# Nanobody replacements against a Brumimicrobium TonB C-terminal domain-containing protein

Target sequence: MLILPFFLFSQVEDTTIVLYPDIEAKFPGGPTEMKRFIIDNLEYPKIEFETIPDGRIFIEFIVNLDGSIEQVKTREEGVKELDNAYIEVIKNMPNWIPAEVNGVKVRSRGILPFRICFQ

Starting nanobody (VHH) sequence: EVQLVESGGGLVQAGGSLRLSCAASGFNFEFSAMGWYRQAPGKQRVVVASILPKGYLIYSNSVKGRFTISRDNAKNTVYLQMNSLKPEDTAVYYCAKRSLFNLKDDPDDYDYWGQGTQVTVSS

Computed backbone of the complex, before any changes:
């Protein structure tokens, strides 16, 4: 009889995303450190002289129970090179502090806005 | 208590030069996009130049090669060096702080505008 150790349960995925956590997920060190990370790590692409759409890019992502980031995407398709630059910055973030419900870590959705037009 | 104070405007003959300065306070200057905008009489305000935190530069086509935007983070000051001035450059020039983010409930992520400085280029 082959007995697998139960403590390998870390391979069981919990796909539930909690919409209204008591404590939202946070970048480690808070908003000021998040802004510093983004500014330090964003590489603006070399793009052709074209009219960049007015507005912002919204990047959506999931913060896992261990704080890791996944499913990084733009909310709406925009300029490909700019979308990819912002997606890459978010993918390279350190682990976040996960959201909680009643002191229990939960998976949650994050959304970050970025200005792309300075006209 | 954000403040943007422009200086350096004035009357200059075509072909001349002016240097605008904008002293900034009340926000994290290093983390902000800064820009110069201008409004000619009867026209909409338009971008002249922008400078992002890591020194990425954006110029309107009408000023490329003639104007230079720069920043001094130690002095919280942004500059616009304007060379080869033309009568068409006559406008009120505004310094602006533009948000890079728009984090909800963070008032430091708002845009702010200076009061403007007049530049008049005579032929």
């Amino acid at each position: 009889m082959l007995i697998l150790p139960f403590f390998l349960f870390s391979q069981v995925e919990d796909t539930t995303i909690v919409l209204y956590p008591d404590i939202e997920a946070k970048f480690p060190g808070g908003p000021t450190e998040m802004k510093r990370f983004i500014i330090d790590n964003l590489e603006y692409p070399k793009i052709e002289f074209e009219t960049i759409p007015d507005g912002r890019i919204f990047i959506e992502f999931i913060v896992n129970l261990d704080g890791s980031i996944e499913q990084v995407k733009t909310r709406e398709e925009g300029v490909k090179e700019l979308d990819n630059a912002y997606i890459e910055v978010i993918k390279n973030m350190p682990n976040w502090i996960p959201a909680e419900v009643n002191g229990v870590k939960v998976r949650s959705r994050g959304i970050l806005p970025f200005r792309i037009c300075f006209q | 208590e954000v403040q943007l104070v422009e200086s350096g405007g004035g009357l200059v003959q075509a072909g001349g030069s002016l240097r605008l300065s904008c002293a900034a306070s009340g926000f994290n200057f290093e983390f902000s996009a800064m820009g110069w905008y201008r409004q000619a009489p009867g026209k909409q305000r338009v971008v002249v130049a922008s400078i992002l935190p890591k020194g990425y530069l954006i110029y309107s086509n009408s000023v490329k090669g003639r104007f230079t935007i720069s920043r001094d983070n130690a002095k919280n000051t942004v500059y616009l060096q304007m060379n080869s001035l033309k009568p068409e450059d006559t406008a009120v020039y505004y310094c602006a702080k533009r948000s890079l983010f728009n984090l909800k409930d963070d008032p430091d992520d708002y845009d702010y505008w200076g009061q403007g400085t007049q530049v008049t280029v005579s032929s």

The target is a TonB C-terminal domain-containing protein from Brumimicrobium, possibly a single domain of it. Its site includes a helix bearing Lys35, Ile38 and Ile39, strand residues Arg56 and Pro113 to Arg115, and loop residues Tyr44 and Phe118. In the starting binder, CDR1 meets the helix, CDR2 reaches from the helix to the loops, and CDR3 touches all three regions. Numbering is sequential along each chain and follows no antibody scheme.

Every structure and outcome here is computed, and none is measured experimentally. Each step applies replacements to the baseline, the best design so far.

## 1. I58L and S99A

With I58L in CDR2 and S99A in CDR3, the design ranks better and becomes the baseline. Ile58 only grazes target Phe118, whereas Leu58 rests against both Phe49 and Phe118 of the target. Ala99 trades a backbone hydrogen bond to target Arg115 for packing against it. Leucine's shape may suit the two rings, but neither replacement is tested alone.

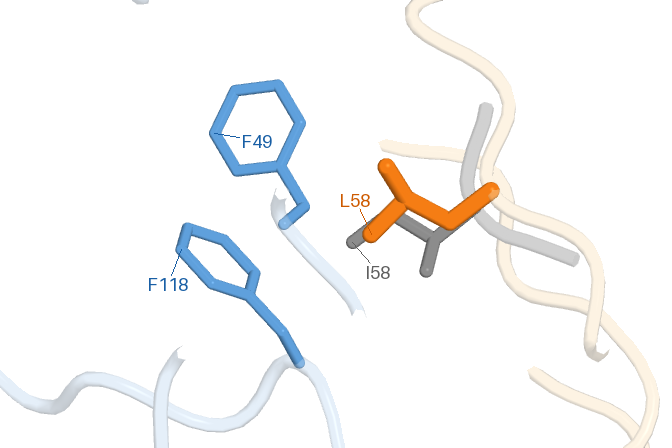
I58L beside target Phe49 and Phe118, with the old side chain gray, the new one orange and target residues blue. Only one of the repeated predictions is pictured each time, with dashes for its possible hydrogen bonds; only those that persist from model to model count as bonds in the text.

## 2. F101Q

F101Q in CDR3 is predicted to bind far more weakly and is dropped. Phe101 nestles against target Lys35, Ile38, Ile39 and Phe114, between helix and strand. Gln101 only skims this area, and neighboring Asn102 loses its backbone hydrogen bond with target Pro113. A polar amide is probably a poor substitute for a ring in such nonpolar surroundings.

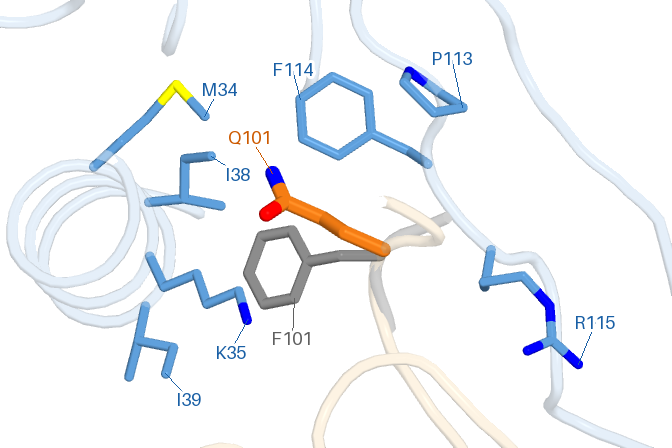
F101Q with target Lys35, Ile38, Ile39 and Phe114.

## 3. Y56F and A99V

The pair Y56F in CDR2 and A99V in CDR3 ranks far worse. Phe56 still lies against target Tyr44 but lacks the hydroxyl that bonded to target Glu43. Val99, although larger than alanine, makes less contact with target Arg115. The missing hydroxyl, valine's branching or both could be responsible, and neither replacement is kept.

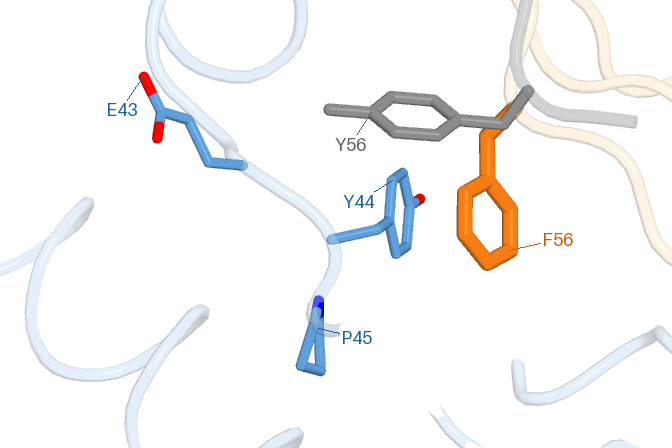
Y56F near target Glu43, Tyr44 and Pro45.

## 4. Y56W and R98P

Combining Y56W in CDR2 with R98P in CDR3 is computed to be strongly unfavorable, so the baseline stands. Trp56 keeps contact with target Tyr44 but loses the hydrogen bond to target Glu43. Pro98 meets target Phe118 while giving up arginine's salt bridge with target Asp54. The binder also shifts on the target, perhaps because proline constrains the loop or tryptophan needs more room.

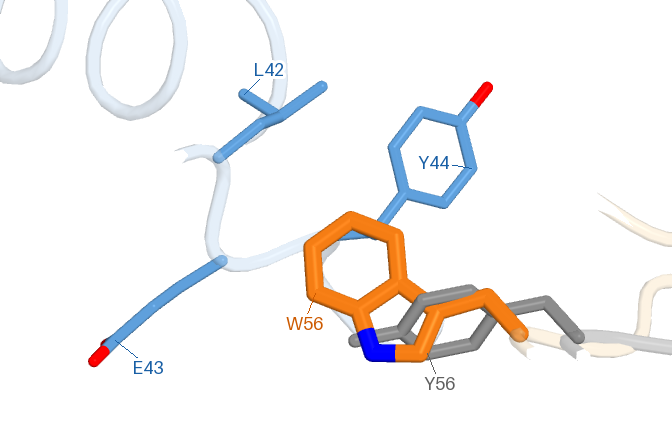
Y56W alongside target Leu42, Glu43 and Tyr44.

## 5. F31R and F101E

F31R in CDR1 together with F101E in CDR3 ranks far worse and is discarded. In the baseline, Phe31 leans on target Arg36 and Phe101 occupies the patch between helix and strand. The variant cannot be placed reliably on the target, so its contacts are unknown. Exchanging two rings for charges plausibly removes important hydrophobic packing.

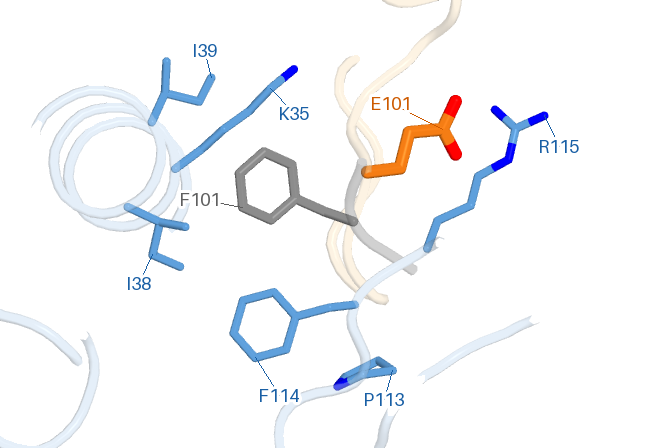
F101E with target Lys35, Ile38, Ile39 and Phe114.

## 6. R98M and N102E

Weaker binding is predicted for the CDR3 pair R98M and N102E, and neither carries forward. Glu102 forms salt bridges with target Arg56 and Arg115 but loses the backbone hydrogen bond with target Pro113. Met98 gives up the contacts with target Asp54 and Cys117. The new charge pairs apparently do not repay these losses.

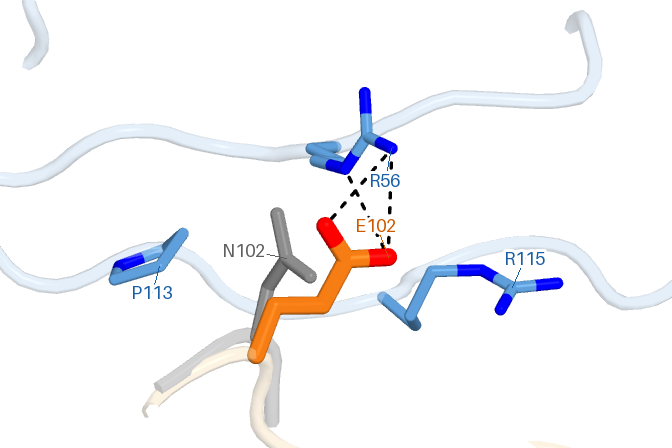
N102E among target Arg56, Pro113 and Arg115.

## 7. F101Y

F101Y ranks worse, so phenylalanine stays. Tyr101 retains packing with target Lys35, Ile38 and Phe114, but not Ile39. The added hydroxyl may be hard to accommodate in this nonpolar patch.

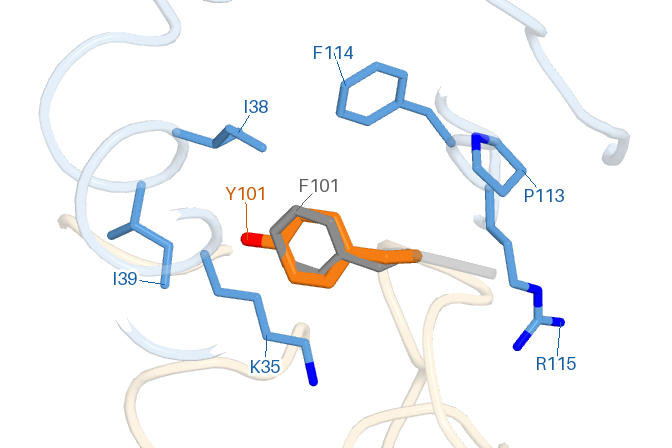
F101Y beside target Lys35, Ile38, Ile39 and Phe114.

## 8. L58Y and L100N

L58Y in CDR2 plus L100N in CDR3 is computed to be unfavorable and is set aside. Tyr58 touches target Phe49 and Phe118 as leucine does, and Asn100 preserves the backbone hydrogen bond with target Arg115. These local contacts do not explain the result, although binder Lys54 and Tyr56 both lose their links to target Glu43.

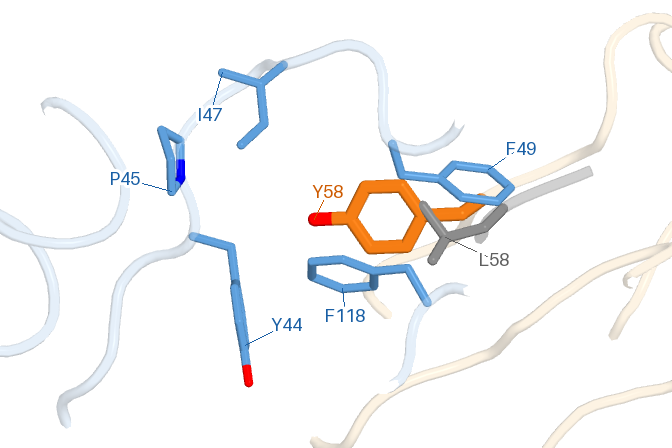
L58Y near target Tyr44, Phe49 and Phe118.

## 9. D108R

The CDR3 charge reversal D108R is predicted to bind far more weakly and is rejected. Asp108 only brushes target Lys35, and Arg108 finds no lasting contact, so direct contacts hardly account for so large an effect. One possibility is that a positive charge is unwelcome on a loop facing target Lys35, Arg56 and Arg115.

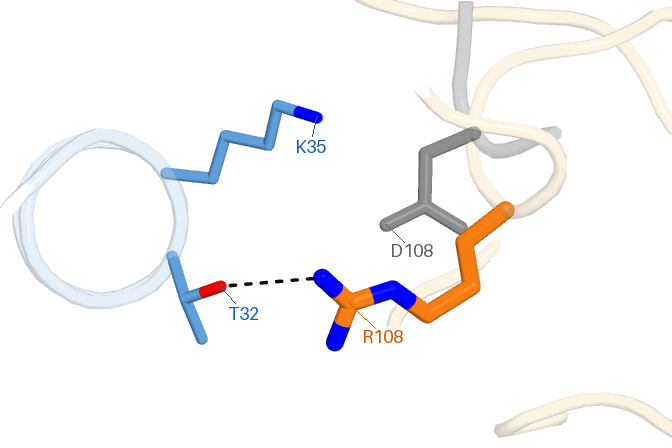
D108R with target Thr32 and Lys35.

## 10. F101L

With F101L the design ranks worse, leaving the baseline unchanged. Like tyrosine, Leu101 reaches target Lys35, Ile38 and Phe114 but loses Ile39. Both cost less than glutamine, suggesting that hydrophobic bulk helps here and that phenylalanine fits the space best.

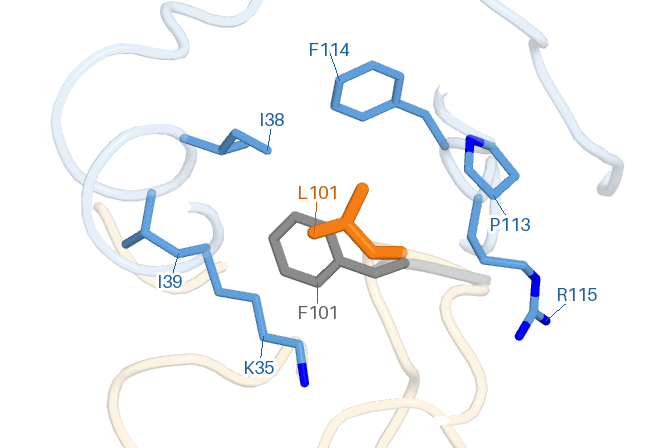
F101L among target Lys35, Ile38, Ile39 and Phe114.

## 11. N102V

N102V is computed to be unfavorable and is not kept. Val102 sits against target Arg56, Pro113 and Arg115, but the backbone hydrogen bond with Pro113 disappears, as it does with glutamate in step 6. The branched side chain may disturb the local backbone alignment.

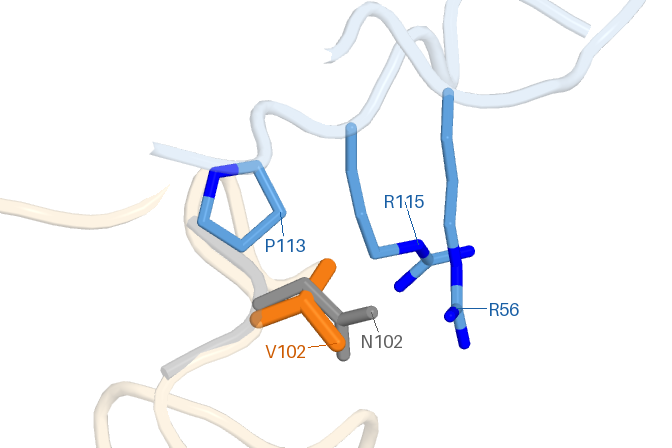
N102V beside target Arg56, Pro113 and Arg115.

## 12. D108Q and D109E

D108Q and D109E, both in CDR3, leave the ranking about the same, and the baseline is retained. Glu109 keeps aspartate's salt bridge with target Lys35, while Gln108 has no persistent partner on the target. This hints that step 9 suffers more from adding arginine than from removing aspartate.

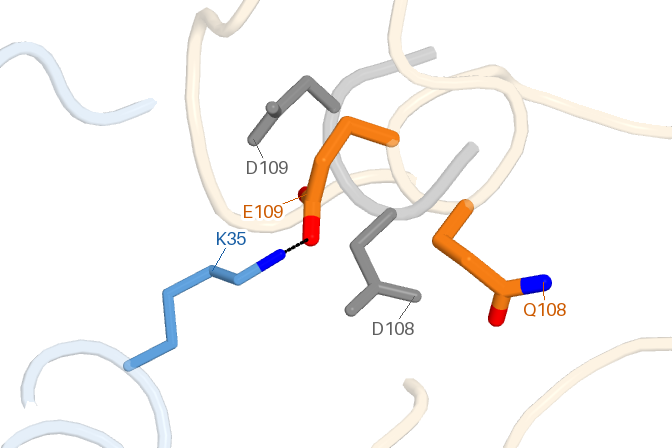
D108Q and D109E with target Lys35.

## 13. N102D

N102D is predicted to bind more tightly and enters the baseline. Asp102 keeps asparagine's backbone hydrogen bond with target Pro113 and its packing against target Pro113 and Arg115, while adding a salt bridge with target Arg56. Being nearly the same shape as asparagine, aspartate probably supplies a complementary charge without upsetting the backbone.

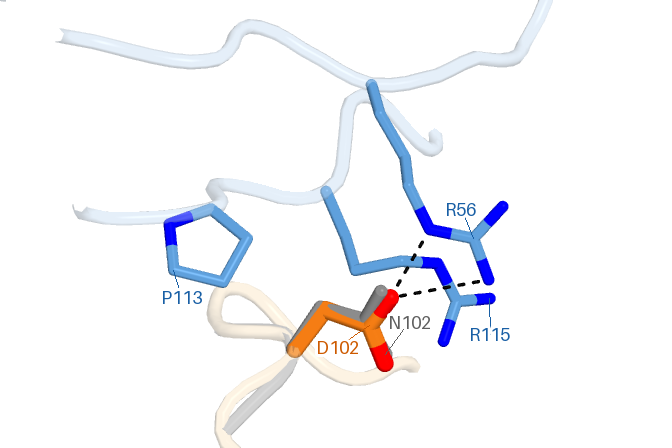
N102D among target Arg56, Pro113 and Arg115.

## 14. L52F and Y110Q

The design with L52F in CDR2 and Y110Q in CDR3 ranks better, and both carry forward. Where Leu52 rests only on target Tyr44, Phe52 also reaches target Cys117 and Phe118. Tyr110 has no stable target contact, and Gln110 just grazes target Arg115. Elsewhere, binder Glu30 gains a salt bridge with target Arg36, and binder Asn61 gains hydrogen bonds to target Glu50. The ring's wider packing is a plausible cause, but its contribution is not isolated.

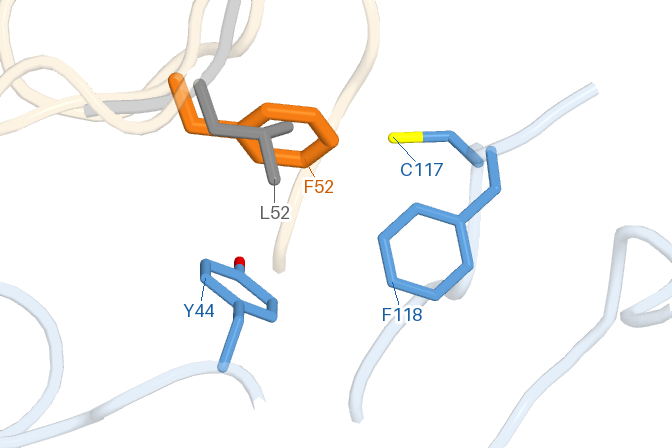
L52F beside target Tyr44, Cys117 and Phe118.

## 15. F52Y and D109P

Together, F52Y in CDR2 and D109P in CDR3 are computed to be unfavorable and are dropped. Tyr52 holds on to target Tyr44 and Phe118 but loses Cys117. Pro109, with neither a charge nor a backbone NH, forfeits the salt bridge with target Lys35 and the backbone hydrogen bond to target Arg115. Either replacement could explain the decline.

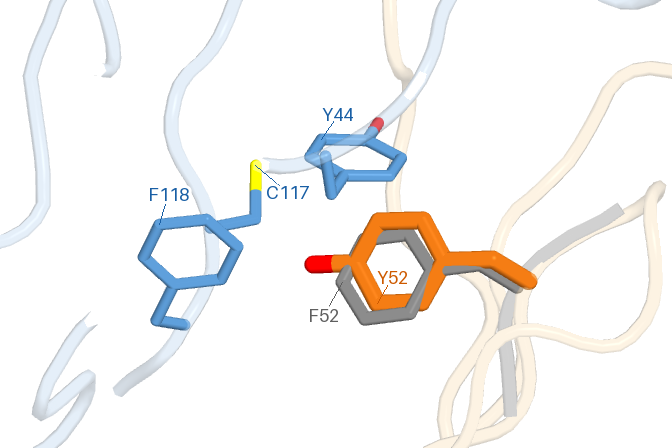
F52Y with target Tyr44, Cys117 and Phe118.

## The resulting design

The best design is the baseline from step 14, carrying L52F, I58L, S99A, N102D and Y110Q. It ranks far better than the start, and its interface is predicted with confidence.

Final sequence: EVQLVESGGGLVQAGGSLRLSCAASGFNFEFSAMGWYRQAPGKQRVVVASIFPKGYLLYSNSVKGRFTISRDNAKNTVYLQMNSLKPEDTAVYYCAKRALFDLKDDPDDQDYWGQGTQVTVSS

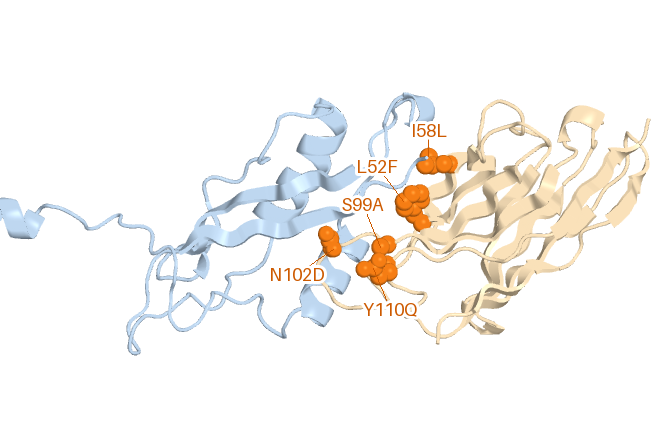
The whole final complex, with the target pale blue, the binder pale orange and side chains that differ from the start as orange spheres.

## What this target wants from a binder

The predictions favor hydrophobic packing in two places. Between the target's helix and strand, binder Phe101 is preferred over tyrosine, leucine and especially glutamine. Around target Tyr44, Phe49 and Phe118, the favored binder combination is Phe52, Tyr56 and Leu58, though the evidence for each comes from paired replacements.

They also favor an acidic CDR3 that pairs with the target strand through the backbone at binder positions 100 and 102. Asp102 preserves that pairing and, in the final design, bridges to target Arg56 and Arg115. Binder Asp105 and Asp109 meet target Lys35, with glutamate apparently tolerated at 109. Earlier in the loop, the best design keeps a small Ala99 and a positive Arg98 facing target Asp54.

The predictions argue against polar side chains at binder position 101, valine at 102 and arginine at 108. Proline at 98 or 109 also looks risky, although each appears only alongside another replacement.